Side-chain changes in a nanobody designed against an MbcA/ParS/Xre antitoxin

The target is an MbcA/ParS/Xre antitoxin family protein from an unclassified Thioalkalivibrio.

Target sequence: MVMQAFDHWGLETDEALAMLGHAPGDLDALSHYCGGEPLPDERDALDRAGHILGIHKDLRLLFPDERDKAYRWMKTHNRAFDGCTPVAVVSREGLQGLLRIRGYLGRAVA

Starting nanobody (numbered sequentially along the chain): QVQLVESGGGLVQVGGSLRLSCVVSGSDIEGFDMGWYRQAPGKRREMVADIDGSDVKYYAGSVKGRFTISRDNAKKTSYLQMNNVKPEDTGVYYCRLLYDRVYWGQGTQVTVSS

Computed backbone of the complex, before any changes:
Amino acid sequence: MVMQAFDHWGLETDEALAMLGHAPGDLDALSHYCGGEPLPDERDALDRAGHILGIHKDLRLLFPDERDKAYRWMKTHNRAFDGCTPVAVVSREGLQGLLRIRGYLGRAVA
Amino acid sequence: QVQLVESGGGLVQVGGSLRLSCVVSGSDIEGFDMGWYRQAPGKRREMVADIDGSDVKYYAGSVKGRFTISRDNAKKTSYLQMNNVKPEDTGVYYCRLLYDRVYWGQGTQVTVSS
Repeated sequence: MVMQAFDHWGLETDEALAMLGHAPGDLDALSHYCGGEPLPDERDALDRAGHILGIHKDLRLLFPDERDKAYRWMKTHNRAFDGCTPVAVVSREGLQGLLRIRGYLGRAVA
Repeated sequence: QVQLVESGGGLVQVGGSLRLSCVVSGSDIEGFDMGWYRQAPGKRREMVADIDGSDVKYYAGSVKGRFTISRDNAKKTSYLQMNNVKPEDTGVYYCRLLYDRVYWGQGTQVTVSS
């Protein structure tokens, strides 16, 4: 589920790892997610996965007729984030950045 | 208070042209996601055209090549240029702004006569 969202968003491998709180090149972590195995029993990874799937769902709700836009949104510049892409916000701010993105979308779909 | 007001709707003959305007008050529009949606009788509201924060434009397949979305940031106005209109373009057209949340206009009726 999470890796499918990252594929749709066009994330590079290290961007996907950053979204899940992992270091660049952590191929063991990536293998677990790509294989569909249960996420590690770590609080941070579970919290991030929940927010990532919520973001994916909210984008589908916000852009129901615009599949390509919903998938590109995470790498589209947005003035709500000072002109940064949402991926850049998460890369820079970590979990707090992810929560900013989730909160913004939650308000937009409400 | 963010408000969106559409105008420019009306009756147009098949093959004709019409330009819709959406004036925004209470916020800037530059760098924000804006769009035009329409709702035909008995159908759900559907996307027609969209412009994202990077000014990339998106169109529904049914209007691609015929409609053009644009905006004038200084006038806080979004435009939908509708060319070569067809009967299936009939409906109420709504402007949408994604600012701190989604805002909708009240809509403007477009009726294409055959």

All structures, and the direction of every shift in binding, are computed predictions that no measurement has confirmed.

The first mutant carries glycine in place of Asp52, a CDR2 residue of the binder that rests against the target's Thr76. With glycine in place, the binder is predicted to underperform the template, meaning the best design so far, here the starting one. No reliable binding mode emerges. Glycine removes the side chain and loosens the backbone, so the aspartate may be supplying both contact and loop shape.

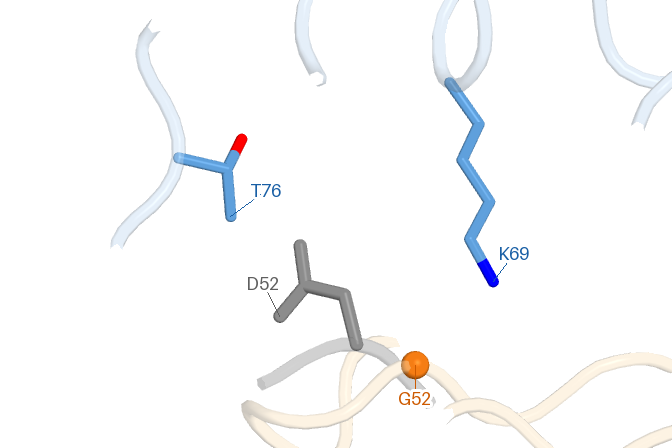
Glycine in place of Asp52 near target Lys69 and Thr76, with the old side chain gray, the new residue orange and target residues blue, as in all close-ups. The close-ups each come from a single predicted structure, whose polar contacts are dashed; the discussion ignores those that don't recur across predictions.

The next mutant has glycine in place of Ser54, which hydrogen-bonds from CDR2 to the backbone of the target's His77. Following this change, the target is expected to be bound about as well as by the template, which is retained. Gly54 only grazes Thr76 and His77, suggesting that the serine's hydrogen bond contributes little.

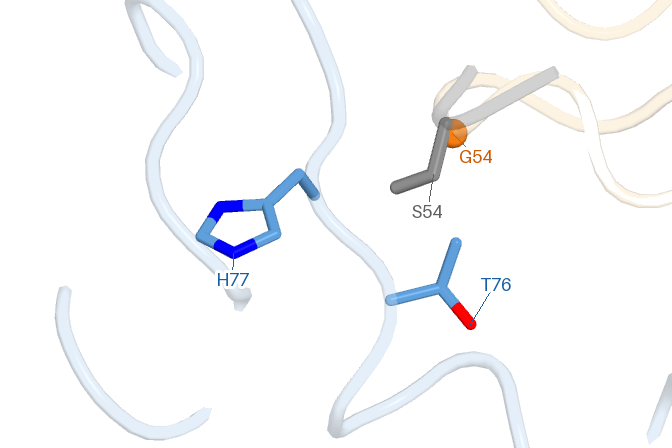
Glycine in place of Ser54, with target Thr76 and His77.

Also in CDR2, threonine is put in place of Lys57, which has no lasting contact with the target. With this change, the binder likely ranks alongside the template in predicted binding, and lysine is kept. Threonine makes no stable contact either, which probably explains the tolerance.

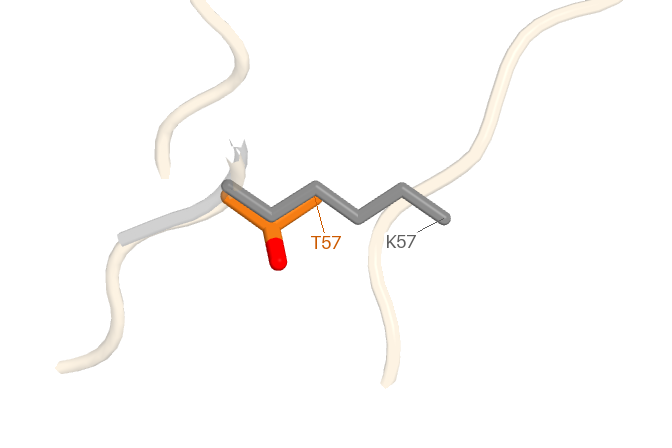
Threonine in place of Lys57, with no target residue near enough to be drawn.

In CDR3, asparagine goes in place of Asp100, which only brushes the target's Arg107. If the binder undergoes this change, its complex is predicted to form about as readily, and the template stands. Asn100 lightly touches Tyr104 and Arg107, while the binder's Arg101 gains contact with Arg107 and its Asp33 loses contact with Phe63. The charge at position 100 seems to matter little.

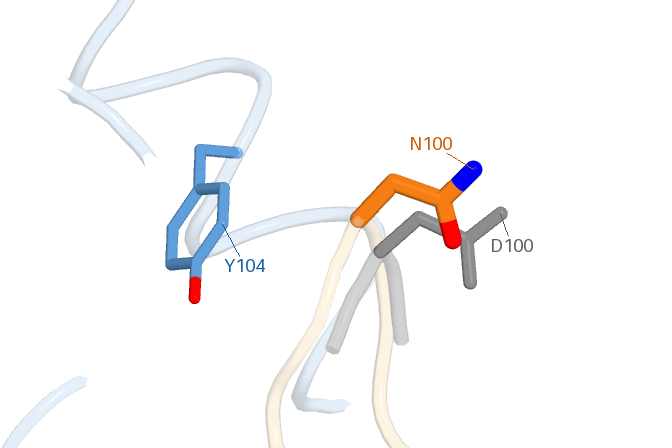
Asparagine in place of Asp100, with target Tyr104.

Another mutant has asparagine in place of Asp33, a CDR1 residue that lies against the target's Phe63 and forms a salt bridge with Lys69. In the presence of this change, modelled binding appears diminished, and aspartate is kept. The mutant cannot be placed on the target with confidence. Asparagine is similar in size but neutral, so the lost charge pairing is the likely cause.

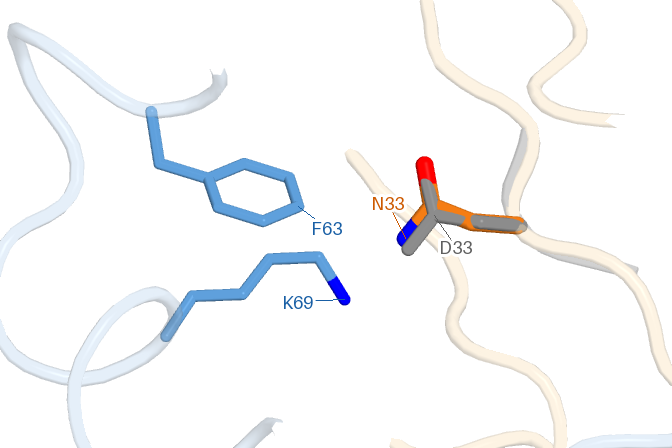
Asparagine in place of Asp33, with target Phe63 and Lys69.

Aspartate is then put in place of Ser54, the CDR2 partner of the target's His77 backbone. With aspartate in place, the binder is predicted to outperform the template, and this mutant becomes the new template. Asp54 keeps the backbone hydrogen bond, also bonds to the His77 side chain, and packs against Thr76 and His77. Since glycine made little difference here, the benefit probably comes from what the carboxylate adds and not from removing serine.

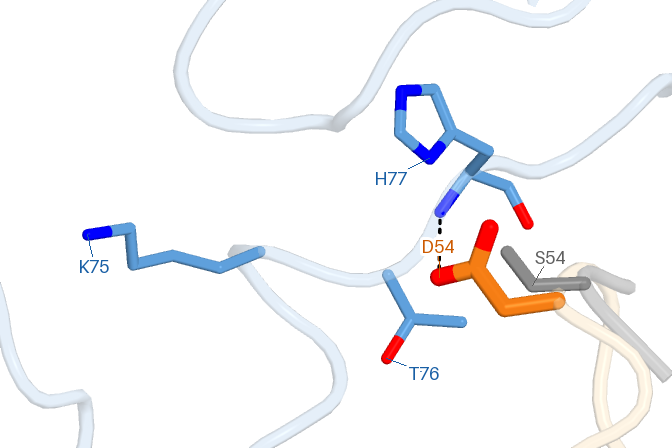
Aspartate in place of Ser54, with target Lys75, Thr76 and His77.

The following mutant combines arginine in place of Tyr58 in CDR2 with isoleucine in place of Leu98 in CDR3. The tyrosine lies on the target's Lys69 and hydrogen-bonds to Arg72, and the leucine touches Tyr104. Following these changes, the target is expected to be bound better than by the template, and both are carried forward. Ile98 contacts Leu62 and Phe63 as well as Tyr104. Arg58 still lies on Lys69 but brings positive charge close to it and to Arg72, and the binder's Asp50 no longer packs against Glu66. Broader hydrophobic packing and less contact between acidic residues are plausible benefits, but neither change is tested alone, so neither can be credited.

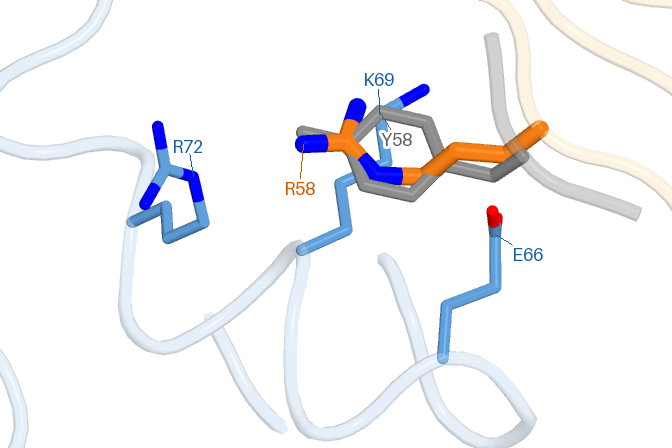
Arginine in place of Tyr58, with target Glu66, Lys69 and Arg72.

The next change is asparagine in place of Asp52, the CDR2 residue against the target's Thr76. With asparagine, the binder likely ranks far below the template in predicted binding, and the change is dropped. As with glycine, no dependable complex is obtained. Both replacements remove the negative charge, which may be needed near the target's Lys69, although the contact with Thr76 does not itself explain so large a loss.

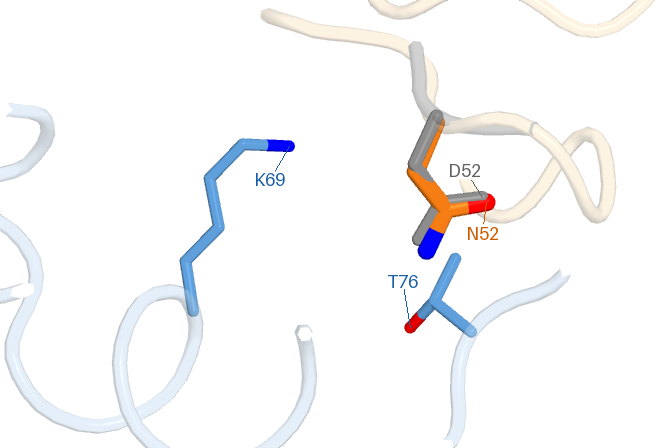
Asparagine in place of Asp52, with target Lys69 and Thr76.

Tryptophan is tried in place of Asp33, the CDR1 residue salt-bridged to the target's Lys69. If the binder undergoes this change, its complex is predicted to form far less readily, so the template stays. The binding mode is uncertain. Like asparagine, tryptophan cannot form the salt bridge, and its bulk may also crowd the site.

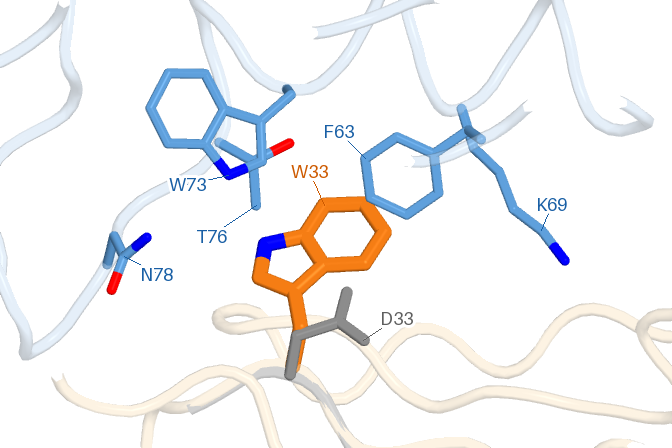
Tryptophan in place of Asp33, with target Phe63, Lys69, Trp73, Thr76 and Asn78.

In CDR3, lysine goes in place of Arg96, which sits near the like-charged Lys69 of the target. In the presence of lysine, modelled binding appears diminished, and arginine is retained. Lys96 makes only glancing contact with Leu62 and Phe63, while the binder's framework Tyr37 gains a hydrogen bond to Glu66. Charge is conserved, so the reach or shape of arginine may be what counts, but the contacts do not settle this.

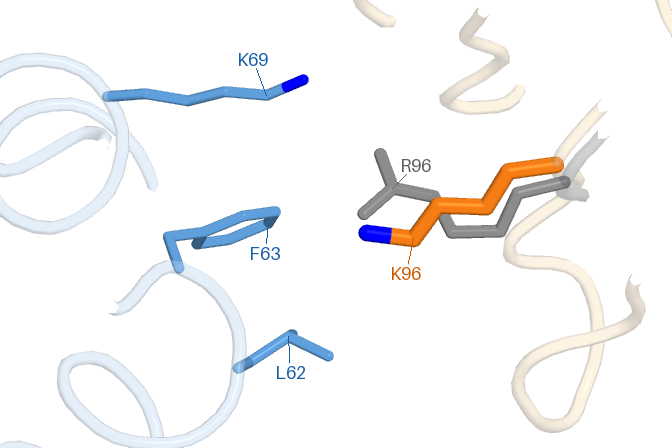
Lysine in place of Arg96, with target Leu62, Phe63 and Lys69.

A further mutant has tryptophan in place of Asp28, a CDR1 residue that packs against the target's Arg79 and forms a salt bridge with it. With tryptophan in place, the binder is predicted to underperform the template by a wide margin and is set aside. Its position on the target is unresolved. An indole ring can stack on arginine, but here it apparently cannot substitute for a small, oppositely charged partner.

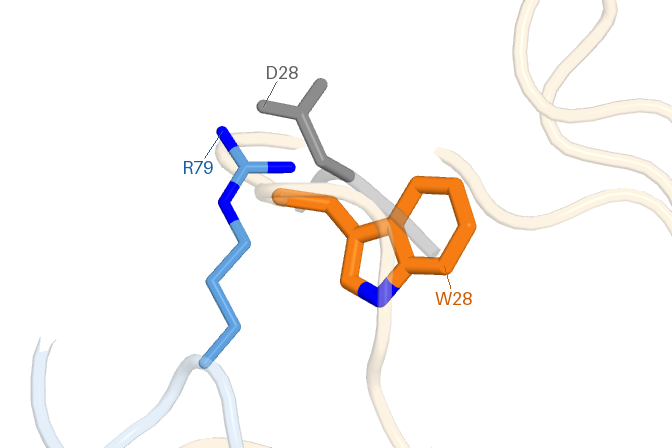
Tryptophan in place of Asp28, laid onto the template's pose, with target Arg79.

Threonine is next put in place of Val102, which touches the target's Ala108 from CDR3. Following this change, the target is expected to be bound far better than by the template, and the mutant takes over that role. Thr102 keeps the packing and adds a hydrogen bond to the Ala108 backbone. Nearby, the binder's Asp100 gains a backbone hydrogen bond to Arg107, and Arg101 settles against the same target residue. Threonine has nearly the shape of valine, so its hydroxyl probably anchors the loop to this helix without disturbing the fit.

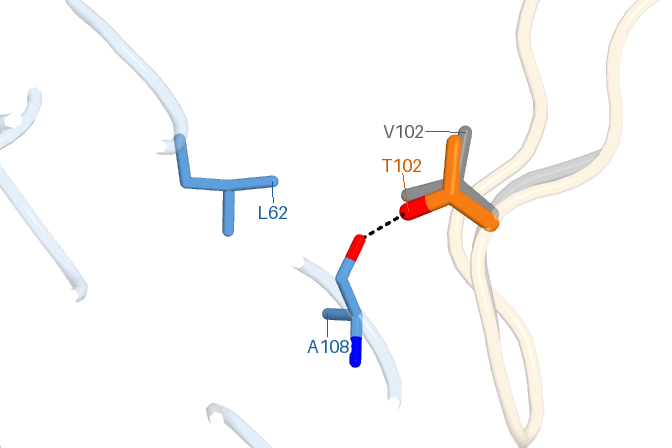
Threonine in place of Val102, with target Leu62 and Ala108.

The next mutant carries proline in place of Tyr99, whose backbone in CDR3 hydrogen-bonds to the target's Tyr104. With proline, the binder likely ranks far below the template in predicted binding, and tyrosine stays. No convincing bound arrangement is found. Proline lacks an amide hydrogen and restricts the backbone, so it may break that bond or distort the loop.

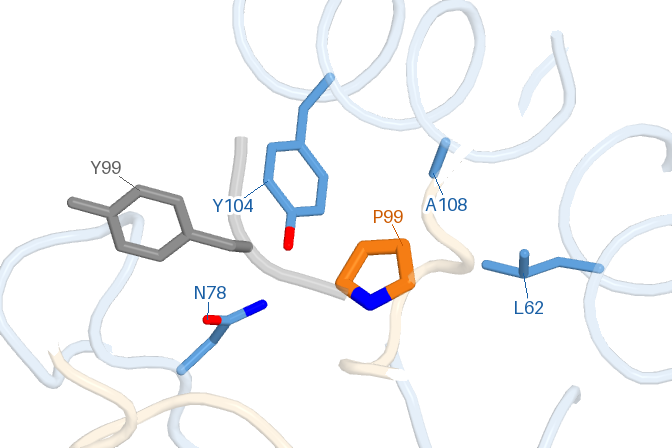
Proline in place of Tyr99, laid onto the template's pose, with target Leu62, Asn78, Tyr104 and Ala108.

In CDR1, glycine goes in place of Phe32, which lies against the target's Arg79 and Ala80. If the binder undergoes this change, its complex is predicted to form far less readily, and the template is kept. Gly32 scarcely reaches Arg79. The binder's Tyr99 gains contact with that arginine, but Asp28 stops packing against it. The aromatic ring probably both covers this target loop and holds CDR1 in position.

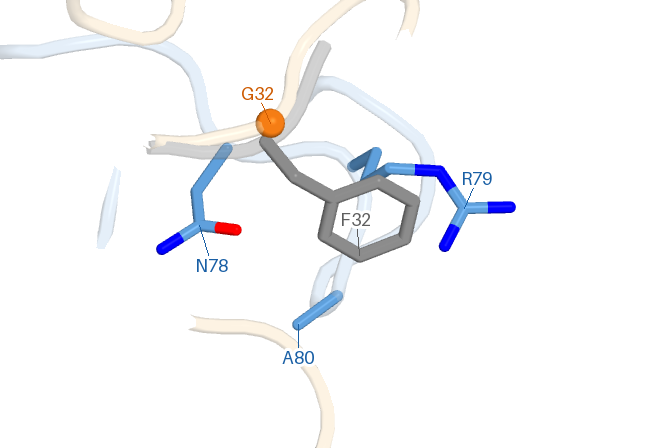
Glycine in place of Phe32, with target Asn78, Arg79 and Ala80.

Another mutant pairs serine in place of Phe32, the ring on the target's Arg79 and Ala80, with glycine in place of Asp55, a CDR2 residue without lasting target contact. In the presence of both changes, modelled binding appears greatly diminished, and neither is adopted. The complex cannot be modelled reliably. Loss of the ring would fit the result for glycine at position 32, although an effect from position 55 cannot be excluded.

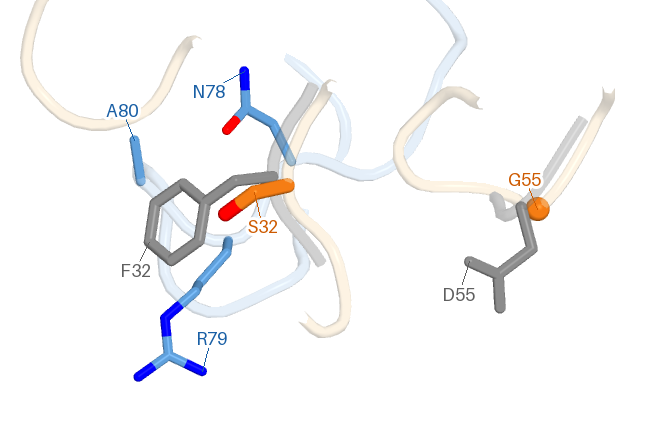
Serine in place of Phe32 in the mutant that also has glycine in place of Asp55, with target Asn78, Arg79 and Ala80.

Glycine in place of Glu30 in CDR1 is then combined with tyrosine in place of Asp50 in CDR2. The glutamate's backbone hydrogen-bonds to the target's Arg79, and the aspartate, close to Glu66, packs against Lys69 and forms a salt bridge with it. With both changes in place, the binder is predicted to fall far short of the template, which is retained. Gly30 preserves the backbone bond, whereas Tyr50 touches Lys69 without pairing with its charge. The binder's Arg58 and Arg96 are no longer close to Lys69, and new hydrogen bonds form from Asp33 to Trp73 and from Arg96 to the Leu62 backbone. The lost salt bridge is a plausible cause, but the two changes are not separated.

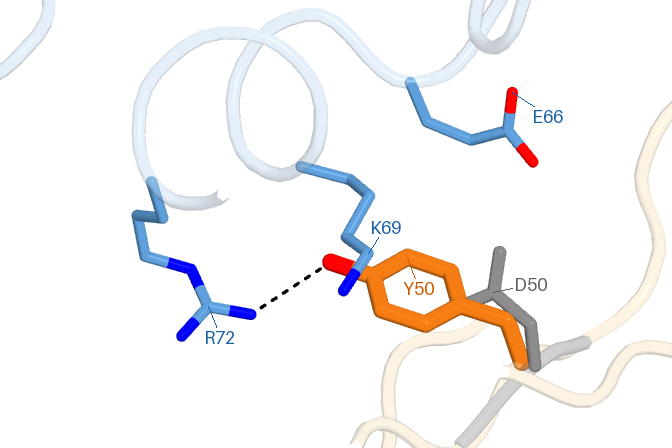
Tyrosine in place of Asp50, with target Glu66, Lys69 and Arg72.

The best design overall carries Asp54, Arg58, Ile98 and Thr102. It is predicted to bind far better than the starting nanobody, through a confidently modelled interface in which Arg58 also forms a salt bridge with the target's Asp68.

Final sequence: QVQLVESGGGLVQVGGSLRLSCVVSGSDIEGFDMGWYRQAPGKRREMVADIDGDDVKRYAGSVKGRFTISRDNAKKTSYLQMNNVKPEDTGVYYCRLIYDRTYWGQGTQVTVSS

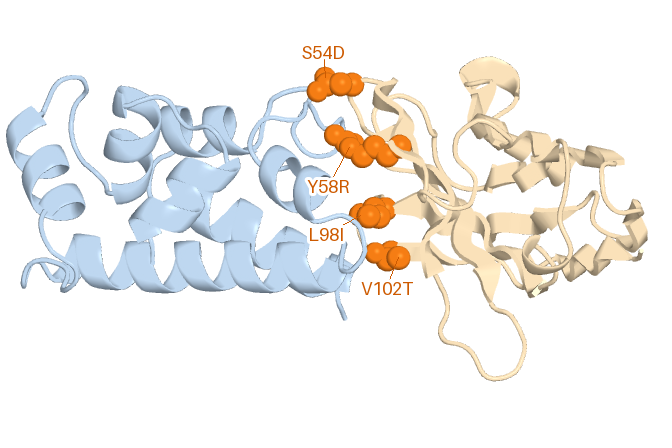
The whole final complex, with the target pale blue, the binder pale orange and the side chains that differ from the start as orange spheres.

The predictions favor a binder that meets this target's basic residues with small acidic side chains: Asp28 for Arg79, and Asp33 and probably Asp50 for Lys69. They also favor aspartates at binder positions 52 and 54, against the target's Thr76 and His77, and the ring of Phe32 over Arg79 and Ala80. In CDR3 they favor arginine over lysine at 96, an intact backbone hydrogen bond from 99 to Tyr104, and a small hydroxyl-bearing side chain at 102 for the Ala108 backbone. Ile98, on the hydrophobic patch of Leu62, Phe63 and Tyr104, and Arg58 are supported only as a pair, while positions 57 and 100 tolerate the one replacement tried at each. The changes to avoid, by these predictions, are neutralizing Asp33 or Asp52, putting bulky rings at 28 or 33, shrinking Phe32 and placing proline at 99.